Client: The site on DNA-binding protein HU from Lactococcus mixes exposed hydrophobic side chains with acidic and basic ones along a helix. How does an antibody Fv cover the greasy part without burying charges unpaired?

The target is: MANKKDIVTEVAKKSHVTFKEAEVIVNNLLIEITETLIKGDAVKLTGFGKFEVRKRAERVGRNINTGETIKIKSTISPFFVPGTILNNAVKSGQKK

The starting Fv is: VH: QVQLVQSGAEVKKPGSSVKVSCKASGGSNDFYWIHWVRQAPGQGLEYLGYIYHMYLTPNYNEKFKGRVTITADKSTSTAYMELSSLRSEDTAVYYCARVSPGGGGRYDFYWGQGTMVTVSS VL: DVVMTQSPLSLPVTLGQPASISCRSSQSLIDRSGYNYFYWFQQRPGQSPRRLIYKASDLDSGVPDRFSGSGSGTDFTLKISRVEAEDVGVYYCMQDLRRRLTFGQGTKLEIK

Folding the sequences together gives this model.
Amino acid sequence: MANKKDIVTEVAKKSHVTFKEAEVIVNNLLIEITETLIKGDAVKLTGFGKFEVRKRAERVGRNINTGETIKIKSTISPFFVPGTILNNAVKSGQKK
Amino acid sequence: QVQLVQSGAEVKKPGSSVKVSCKASGGSNDFYWIHWVRQAPGQGLEYLGYIYHMYLTPNYNEKFKGRVTITADKSTSTAYMELSSLRSEDTAVYYCARVSPGGGGRYDFYWGQGTMVTVSS
Amino acid sequence: DVVMTQSPLSLPVTLGQPASISCRSSQSLIDRSGYNYFYWFQQRPGQSPRRLIYKASDLDSGVPDRFSGSGSGTDFTLKISRVEAEDVGVYYCMQDLRRRLTFGQGTKLEIK
Repeated sequence: MANKKDIVTEVAKKSHVTFKEAEVIVNNLLIEITETLIKGDAVKLTGFGKFEVRKRAERVGRNINTGETIKIKSTISPFFVPGTILNNAVKSGQKK
Repeated sequence: QVQLVQSGAEVKKPGSSVKVSCKASGGSNDFYWIHWVRQAPGQGLEYLGYIYHMYLTPNYNEKFKGRVTITADKSTSTAYMELSSLRSEDTAVYYCARVSPGGGGRYDFYWGQGTMVTVSS
Repeated sequence: DVVMTQSPLSLPVTLGQPASISCRSSQSLIDRSGYNYFYWFQQRPGQSPRRLIYKASDLDSGVPDRFSGSGSGTDFTLKISRVEAEDVGVYYCMQDLRRRLTFGQGTKLEIK
């Protein structure tokens, strides 16, 4: 599994910059996406996908173990929605 | 509630260095910044730089480039600011300030108590 | 860097009277979502700064409602409807548009 260090290494190599320069840029990209989501805004990267915050409404469920009705609290979570270009590229690359 | 406790006052000679600590307590959010700001006696606020806690990525005011170093230790929740080649005009109160998400899409600011650094021969 | 310019720099006020402080930024501080990266801080003598206003107009927790902020983009105003003795101190505007903080020169509020 590739980690952040592995990605930064390849970005630095392909961009003809030092690892440190690439690391600063990648870290700042991740920070800007995070801060935008904290404010409740989405980040759309055309040709790649969209980062957004989704609020899951409060709902009623049932405890499988006890059979009791339970109240499931609303939640707020970040989501990544892949764009069609990214989806199609991955699908094509994984074909046998 | 987040509290920031800074190290004690220091008296330094010109040409030496000072390292001020800023320990955060009461917070559990890993997504935050520590900013450093100073205030010379009777003067306004002057920005030194910041460090982002999660990635330990510092950023410096160009005015102080080469003299200021900002670091942090995650295990102790402590940030550090070191200023080298001290001059008499570096005499000031040095503040740290933590900026972190406070809910409702806003950021909270918490200031340390300040650290007096006096540079004199 | 974004330059923040306050006026007045000295503000003597009679107790119980209103006060107004202006701040102008060299660049717009509002983003595409309408978020203003603008703040007002109060520094009482011998104390650390305290935030009064964030997002140009939102009152911070525990700040009296006699304080109000207005403005957007480049021109901002802090108002105190009725100055009290505890309001003595220096008021700073601040921006954090690109993470790098810059401050106005400060406005010293004094009771006449």

Consultant: Every structure and change in binding here is predicted, not measured. HC and LC mark the binder's heavy and light chains, each numbered sequentially, and unprefixed residues are the target's. Initially, the HC loops cover Ile31, Thr34, Glu35 and Ile38, while the LC meets Glu35 and Lys39. Each trial is compared with the incumbent, the best design so far.

Client: The first trial changes HC Phe31 to Tyr, LC Ser33 to Asn and LC Tyr37 to Trp. The phenylalanine lies against Thr34, Glu35 and Ile38, the serine grazes Asp41, and the tyrosine hydrogen-bonds to Lys39. Is the variant predicted to bind worse than the start?

Consultant: No, about equally, so the start stays. HC Tyr31 adds a hydrogen bond to Glu35 and LC Asn33 meets Lys39, but LC Trp37 loses the bond to that lysine. Gains and losses may cancel.

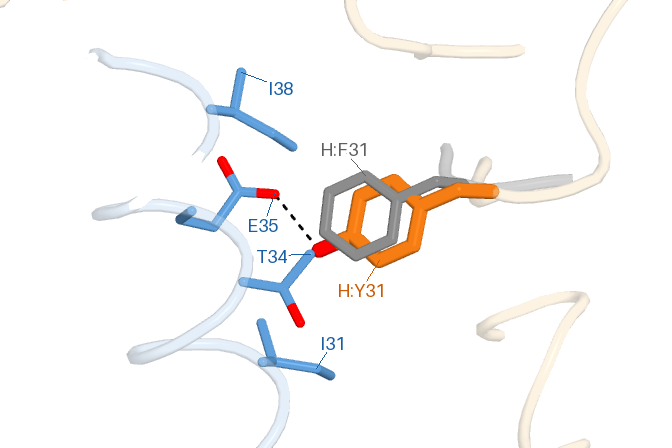
HC Phe31 to Tyr, with the old side chain gray, the new one orange, and target Ile31, Thr34, Glu35 and Ile38 blue. These views use one predicted model apiece and draw its polar contacts as dashes; a bond that most other predictions lack is treated as absent in the text.

Client: In CDR-H2, take HC Met54 to Leu, HC Tyr55 to Phe and HC Thr57 to Asn. The methionine has no lasting contact, the tyrosine rests on Asn27 and Ile31, and the threonine hydrogen-bonds to Asn27. Is this a poorer binder?

Consultant: No, a better one by prediction, and it becomes the incumbent. HC Phe55 also reaches Leu30, HC Asn57 brushes the helix, and HC Leu54 stays clear. A ring without a hydroxyl plausibly suits this hydrophobic patch, though this trial cannot apportion credit.

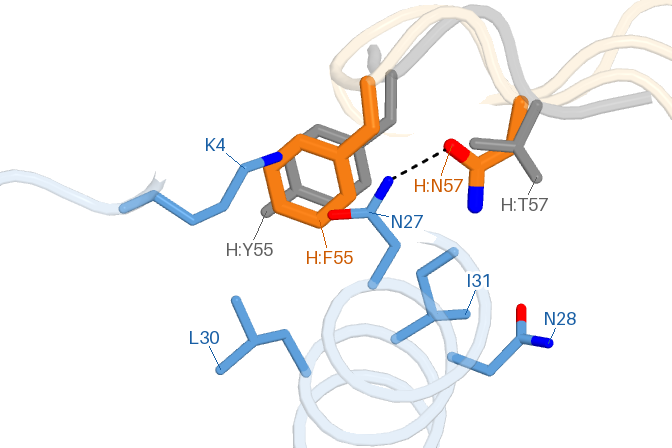
HC Tyr55 to Phe and HC Thr57 to Asn, beside Asn27, Asn28, Leu30 and Ile31.

Client: HC Trp33, in CDR-H1, leans on Glu35. Is HC Trp33 to Ser a gain or a loss for binding?

Consultant: Seemingly a wash in the predictions, so tryptophan stays. Serine loses the contact, but HC Tyr52 hydrogen-bonds to Glu35 and HC Asn57 to Asn28, which may compensate.

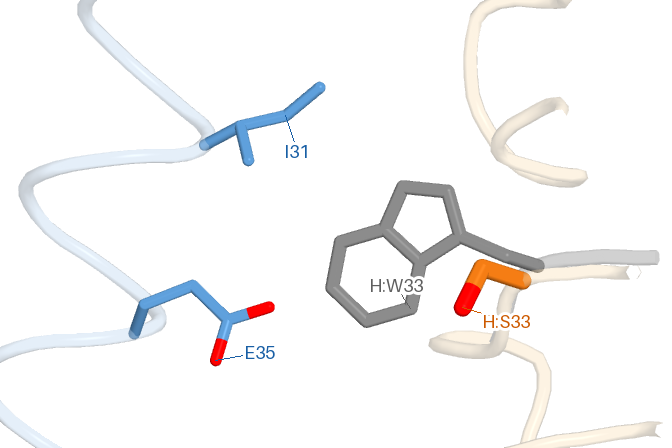
HC Trp33 to Ser, beside Ile31 and Glu35.

Client: Next come HC Phe31 to Thr, HC Tyr52 to Phe and LC Ser33 to Tyr. The old residues respectively cover the patch around Ile38, rest on Ile31, and skim Lys39 and Asp41. Does this compromise recognition?

Consultant: Yes, predicted recognition suffers badly, and the incumbent stands. No reliable bound arrangement emerges, so new contacts are unknown. Threonine may be too small to replace the ring, but either other substitution could be responsible.

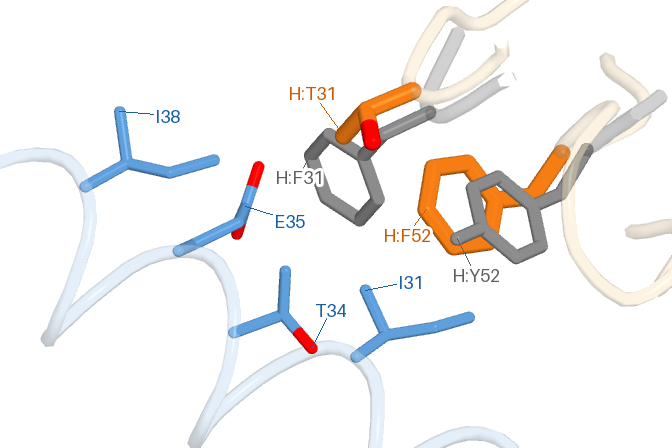
HC Phe31 to Thr and HC Tyr52 to Phe, with Ile31, Thr34, Glu35 and Ile38.

Client: Categorise HC Phe55 to Tyr, HC Asn57 to Lys and LC Tyr37 to Trp together. The phenylalanine covers Asn27, Leu30 and Ile31, the asparagine grazes Asn27, Asn28 and Ile31, and the tyrosine bonds to Lys39.

Consultant: Strongly affinity-reducing, as computed, and not kept. The complex cannot be placed with confidence. Added polarity and charge beside the hydrophobic patch might contribute.

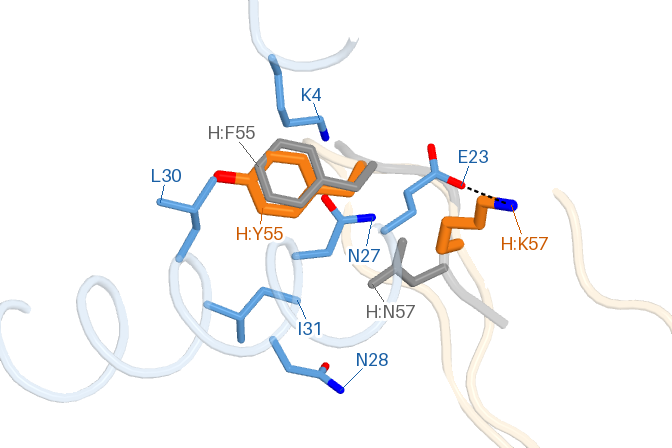
HC Phe55 to Tyr and HC Asn57 to Lys, near Asn27, Asn28, Leu30 and Ile31.

Client: What about HC Phe55 to Tyr alone, at that contact with Asn27, Leu30 and Ile31? Is it worse at binding than the incumbent?

Consultant: Yes, it is predicted to be worse, so phenylalanine stays. Tyrosine keeps only Ile31, and the salt bridge from LC Arg99 to Glu35 disappears. The hydroxyl is the sole difference, suggesting that it keeps the ring from settling against Leu30.

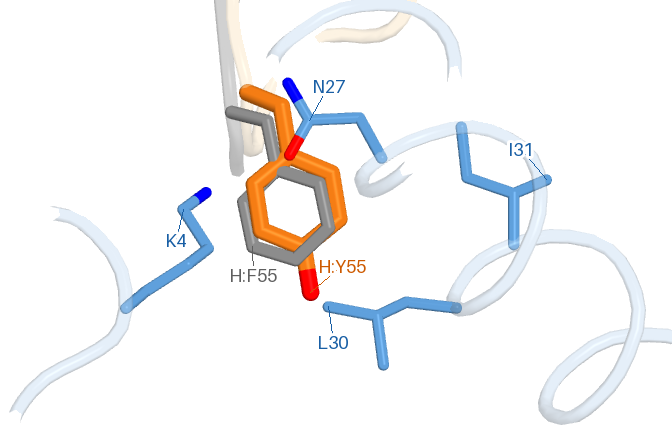
HC Phe55 to Tyr, with Lys4, Asn27, Leu30 and Ile31.

Client: Consider LC Tyr37 to Arg in CDR-L1 with LC Leu59 to Arg in CDR-L2. The tyrosine hydrogen-bonds to Lys39, and the leucine has no stable contact. Is this a poorer binder?

Consultant: No, it is modelled as a better binder, and both carry forward. Their own contacts do not explain it: LC Arg37 sits near the like charge of Lys39, and LC Arg59 stays unengaged. Elsewhere, HC Phe31 gains Ile31, and HC Pro101 and HC Tyr107 settle against Glu35 as HC Trp33 eases off, so the benefit may be indirect.

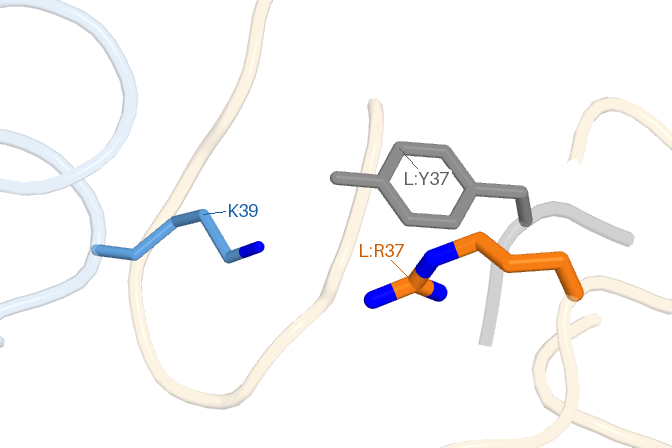
LC Tyr37 to Arg, beside Lys39.

Client: LC Ser33 now hydrogen-bonds to Asp41, in the loop after the helix. Is LC Ser33 to Asn a gain or a loss?

Consultant: Seemingly a loss in predicted binding, so serine stays. Asparagine also bonds to Asp41, and LC Arg99 gains a salt bridge to Glu32, so the contacts leave the decline unexplained.

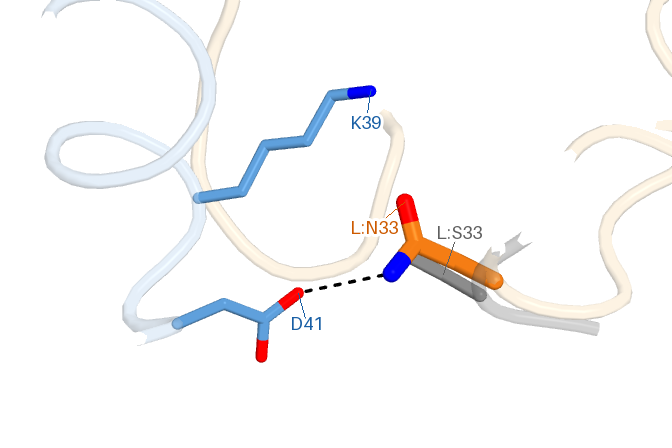
LC Ser33 to Asn, beside Lys39 and Asp41.

Client: Now take LC Asp31 to Ser, LC Arg32 to Thr and LC Arg99 to Pro. The aspartate grazes Lys39, LC Arg32 pairs with Glu32 and hydrogen-bonds to Thr36, and LC Arg99 pairs with Glu35. Is recognition compromised?

Consultant: Yes, severely in the prediction, and the set is dropped. No dependable binding geometry appears. Removing the partners of both glutamates is a likely cause, although proline could also distort CDR-L3.

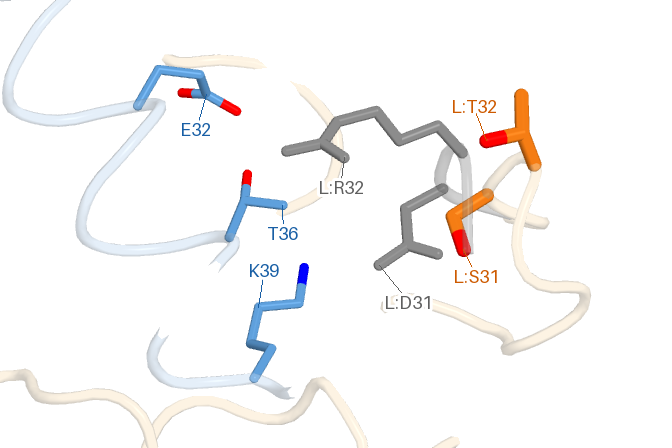
LC Arg32 to Thr and LC Asp31 to Ser, laid onto the earlier design's pose, with Glu32, Thr36 and Lys39.

Client: HC Gly103, in CDR-H3, lightly touches Ile38 and Lys39. Categorise HC Gly103 to Tyr.

Consultant: Affinity-enhancing, by prediction, and it joins the incumbent. The ring lies on Gly40, and HC Gly104 gains a backbone-to-backbone hydrogen bond with Lys39. Lacking a side chain, Gly40 probably offers bare backbone for a flat ring to cover.

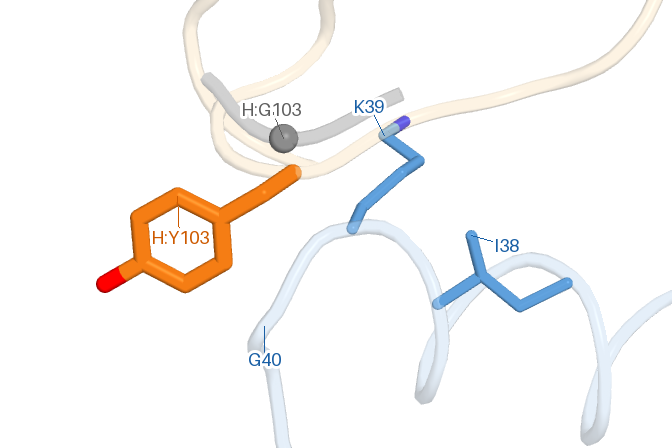
HC Gly103 to Tyr, with Ile38, Lys39 and Gly40.

Client: Next is HC Phe31 to Asn with HC Phe55 to Ser. The first ring spans Ile31, Thr34, Glu35 and Ile38, the second Asn27, Leu30 and Ile31. Is the variant worse at binding?

Consultant: Yes, far worse as modelled, with no trustworthy placement, so both rings stay. Small polar side chains presumably cannot cover the helix's hydrophobic face, though their separate costs are unknown.

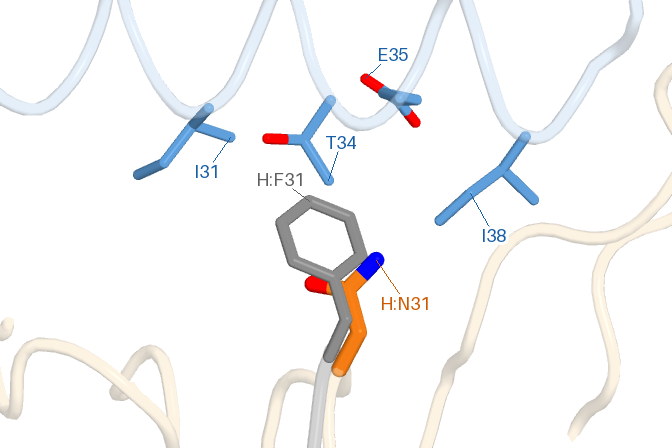
HC Phe31 to Asn, with Ile31, Thr34, Glu35 and Ile38.

Client: HC Asn57 only brushes Asn27, Asn28 and Ile31. Does HC Asn57 to Arg make a poorer binder?

Consultant: Yes, a much poorer one by prediction, and asparagine stays. Arginine approaches Lys20 and HC Phe55 loses Leu30, although LC Arg37 gains a salt bridge to Glu35. Repulsion and bulk probably unsettle CDR-H2, which would also fit the earlier set with lysine here.

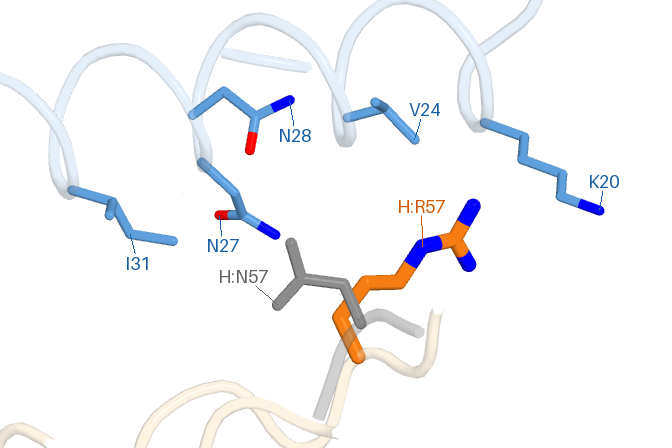
HC Asn57 to Arg, with Lys20, Val24, Asn27, Asn28 and Ile31.

Client: Consider HC Phe31 to Met, HC Tyr103 to Asp and LC Arg32 to Leu. The old residues respectively contact the helix from Ile31 to Ile38, cover Gly40, and hold Glu32 and Thr36. Gain or loss?

Consultant: Seemingly a loss in computed binding, so none is kept. Methionine preserves the ring's contacts, but aspartate merely skims Ile38 and Lys39, and leucine disengages. Losing the Gly40 cover and the Glu32 salt bridge seems the likelier explanation.

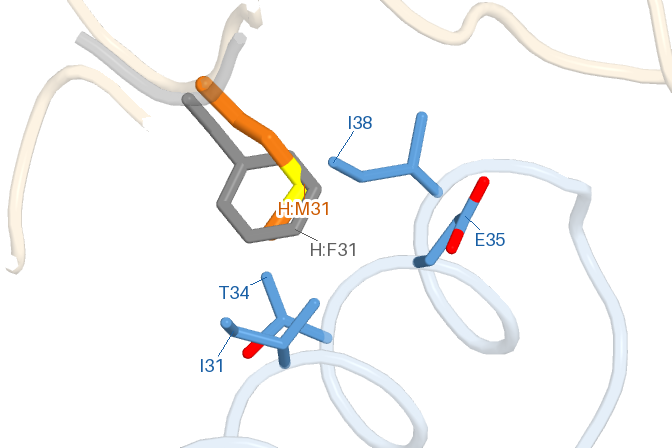
HC Phe31 to Met, with Ile31, Thr34, Glu35 and Ile38.

Client: Take HC Trp33 to Ser, HC Tyr52 to His and HC Tyr103 to Arg. The tryptophan now grazes Glu35, while the tyrosines rest on Ile31 and Gly40 respectively. Does this compromise recognition?

Consultant: Yes, modelled recognition is compromised, and the incumbent stands. Histidine keeps Ile31, serine makes no lasting contact, and arginine leaves Gly40, scarcely reaching Ile38. HC Tyr107 also stops packing against Glu35. Weaker CDR-H3 packing may be the cost.

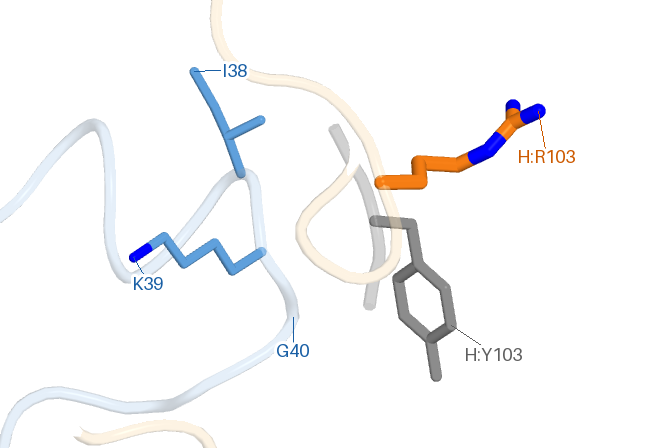
HC Tyr103 to Arg, with Ile38, Lys39 and Gly40.

Client: HC Gly105, also in CDR-H3, just reaches Lys39. Categorise HC Gly105 to Tyr.

Consultant: Affinity-reducing, as predicted, so glycine stays. Tyrosine presses against Lys39 and hydrogen-bonds to Asp41, but LC Asp31 loses its salt bridge to Lys39 and LC Ser33 its bond to Asp41. The ring apparently displaces partners that serve those residues better.

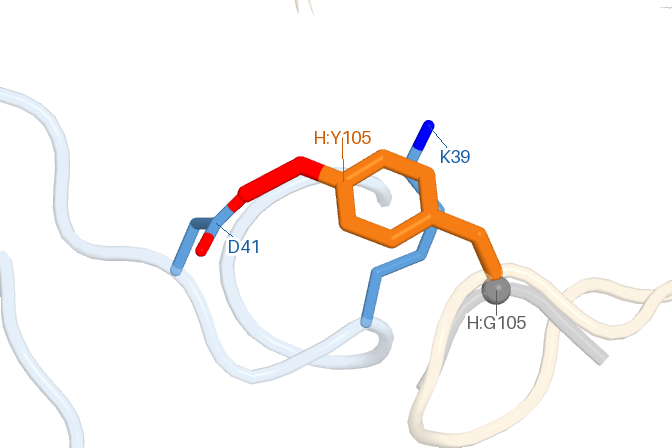
HC Gly105 to Tyr, beside Lys39 and Asp41.

Client: HC Tyr52, in CDR-H2, rests on Ile31. Is HC Tyr52 to His alone worse at binding than the incumbent?

Consultant: No, it is predicted to be better, and it is kept. Histidine retains Ile31, HC Trp33 now joins it there, and HC Asn57 nestles against Val24 and hydrogen-bonds to its backbone. The smaller ring may let its neighbours close in, a benefit apparently masked in the earlier combination.

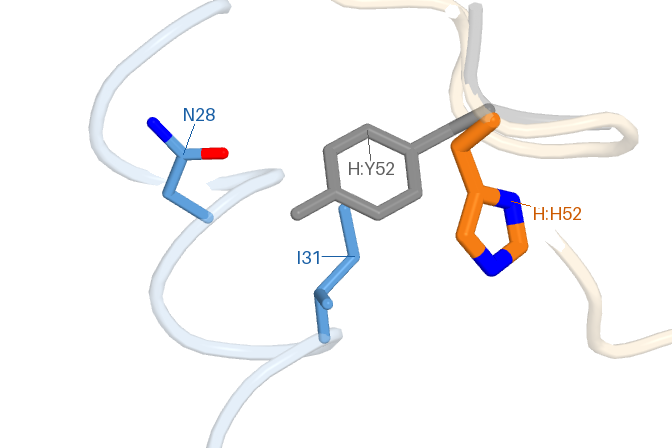
HC Tyr52 to His, beside Asn28 and Ile31.

Client: Which design is best overall?

Consultant: This incumbent, whose sequence is: VH: QVQLVQSGAEVKKPGSSVKVSCKASGGSNDFYWIHWVRQAPGQGLEYLGYIHHLFLNPNYNEKFKGRVTITADKSTSTAYMELSSLRSEDTAVYYCARVSPGYGGRYDFYWGQGTMVTVSS VL: DVVMTQSPLSLPVTLGQPASISCRSSQSLIDRSGYNRFYWFQQRPGQSPRRLIYKASDRDSGVPDRFSGSGSGTDFTLKISRVEAEDVGVYYCMQDLRRRLTFGQGTKLEIK

It carries HC His52, HC Leu54, HC Phe55, HC Asn57, HC Tyr103, LC Arg37 and LC Arg59. Its predicted binding is far better than the start's, with a confidently modelled interface.

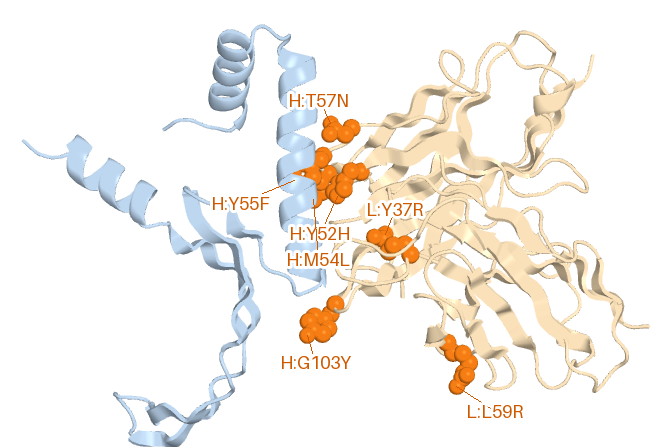
The final complex, with the target pale blue, the binder pale orange, and side chains that differ from the start as orange spheres.

Client: What does this target want from a binder?

Consultant: The predictions favour hydrophobic cover along the helix, with HC Phe31 over Ile31 and Ile38, and HC Phe55 over Leu30. They prefer compact HC His52 at Ile31, neutral HC Asn57 near Val24, and the flat ring of HC Tyr103 on Gly40. Around that core, they favour partners for the charges: LC Arg32 and LC Arg99 for Glu32 and Glu35, LC Asp31 for Lys39, and small LC Ser33 for Asp41.

They disfavour a hydroxyl on HC Phe55, small polar replacements for both phenylalanines together, positive charge in place of HC Asn57, and bulk at HC Gly105, where new contacts come at the expense of existing polar pairs.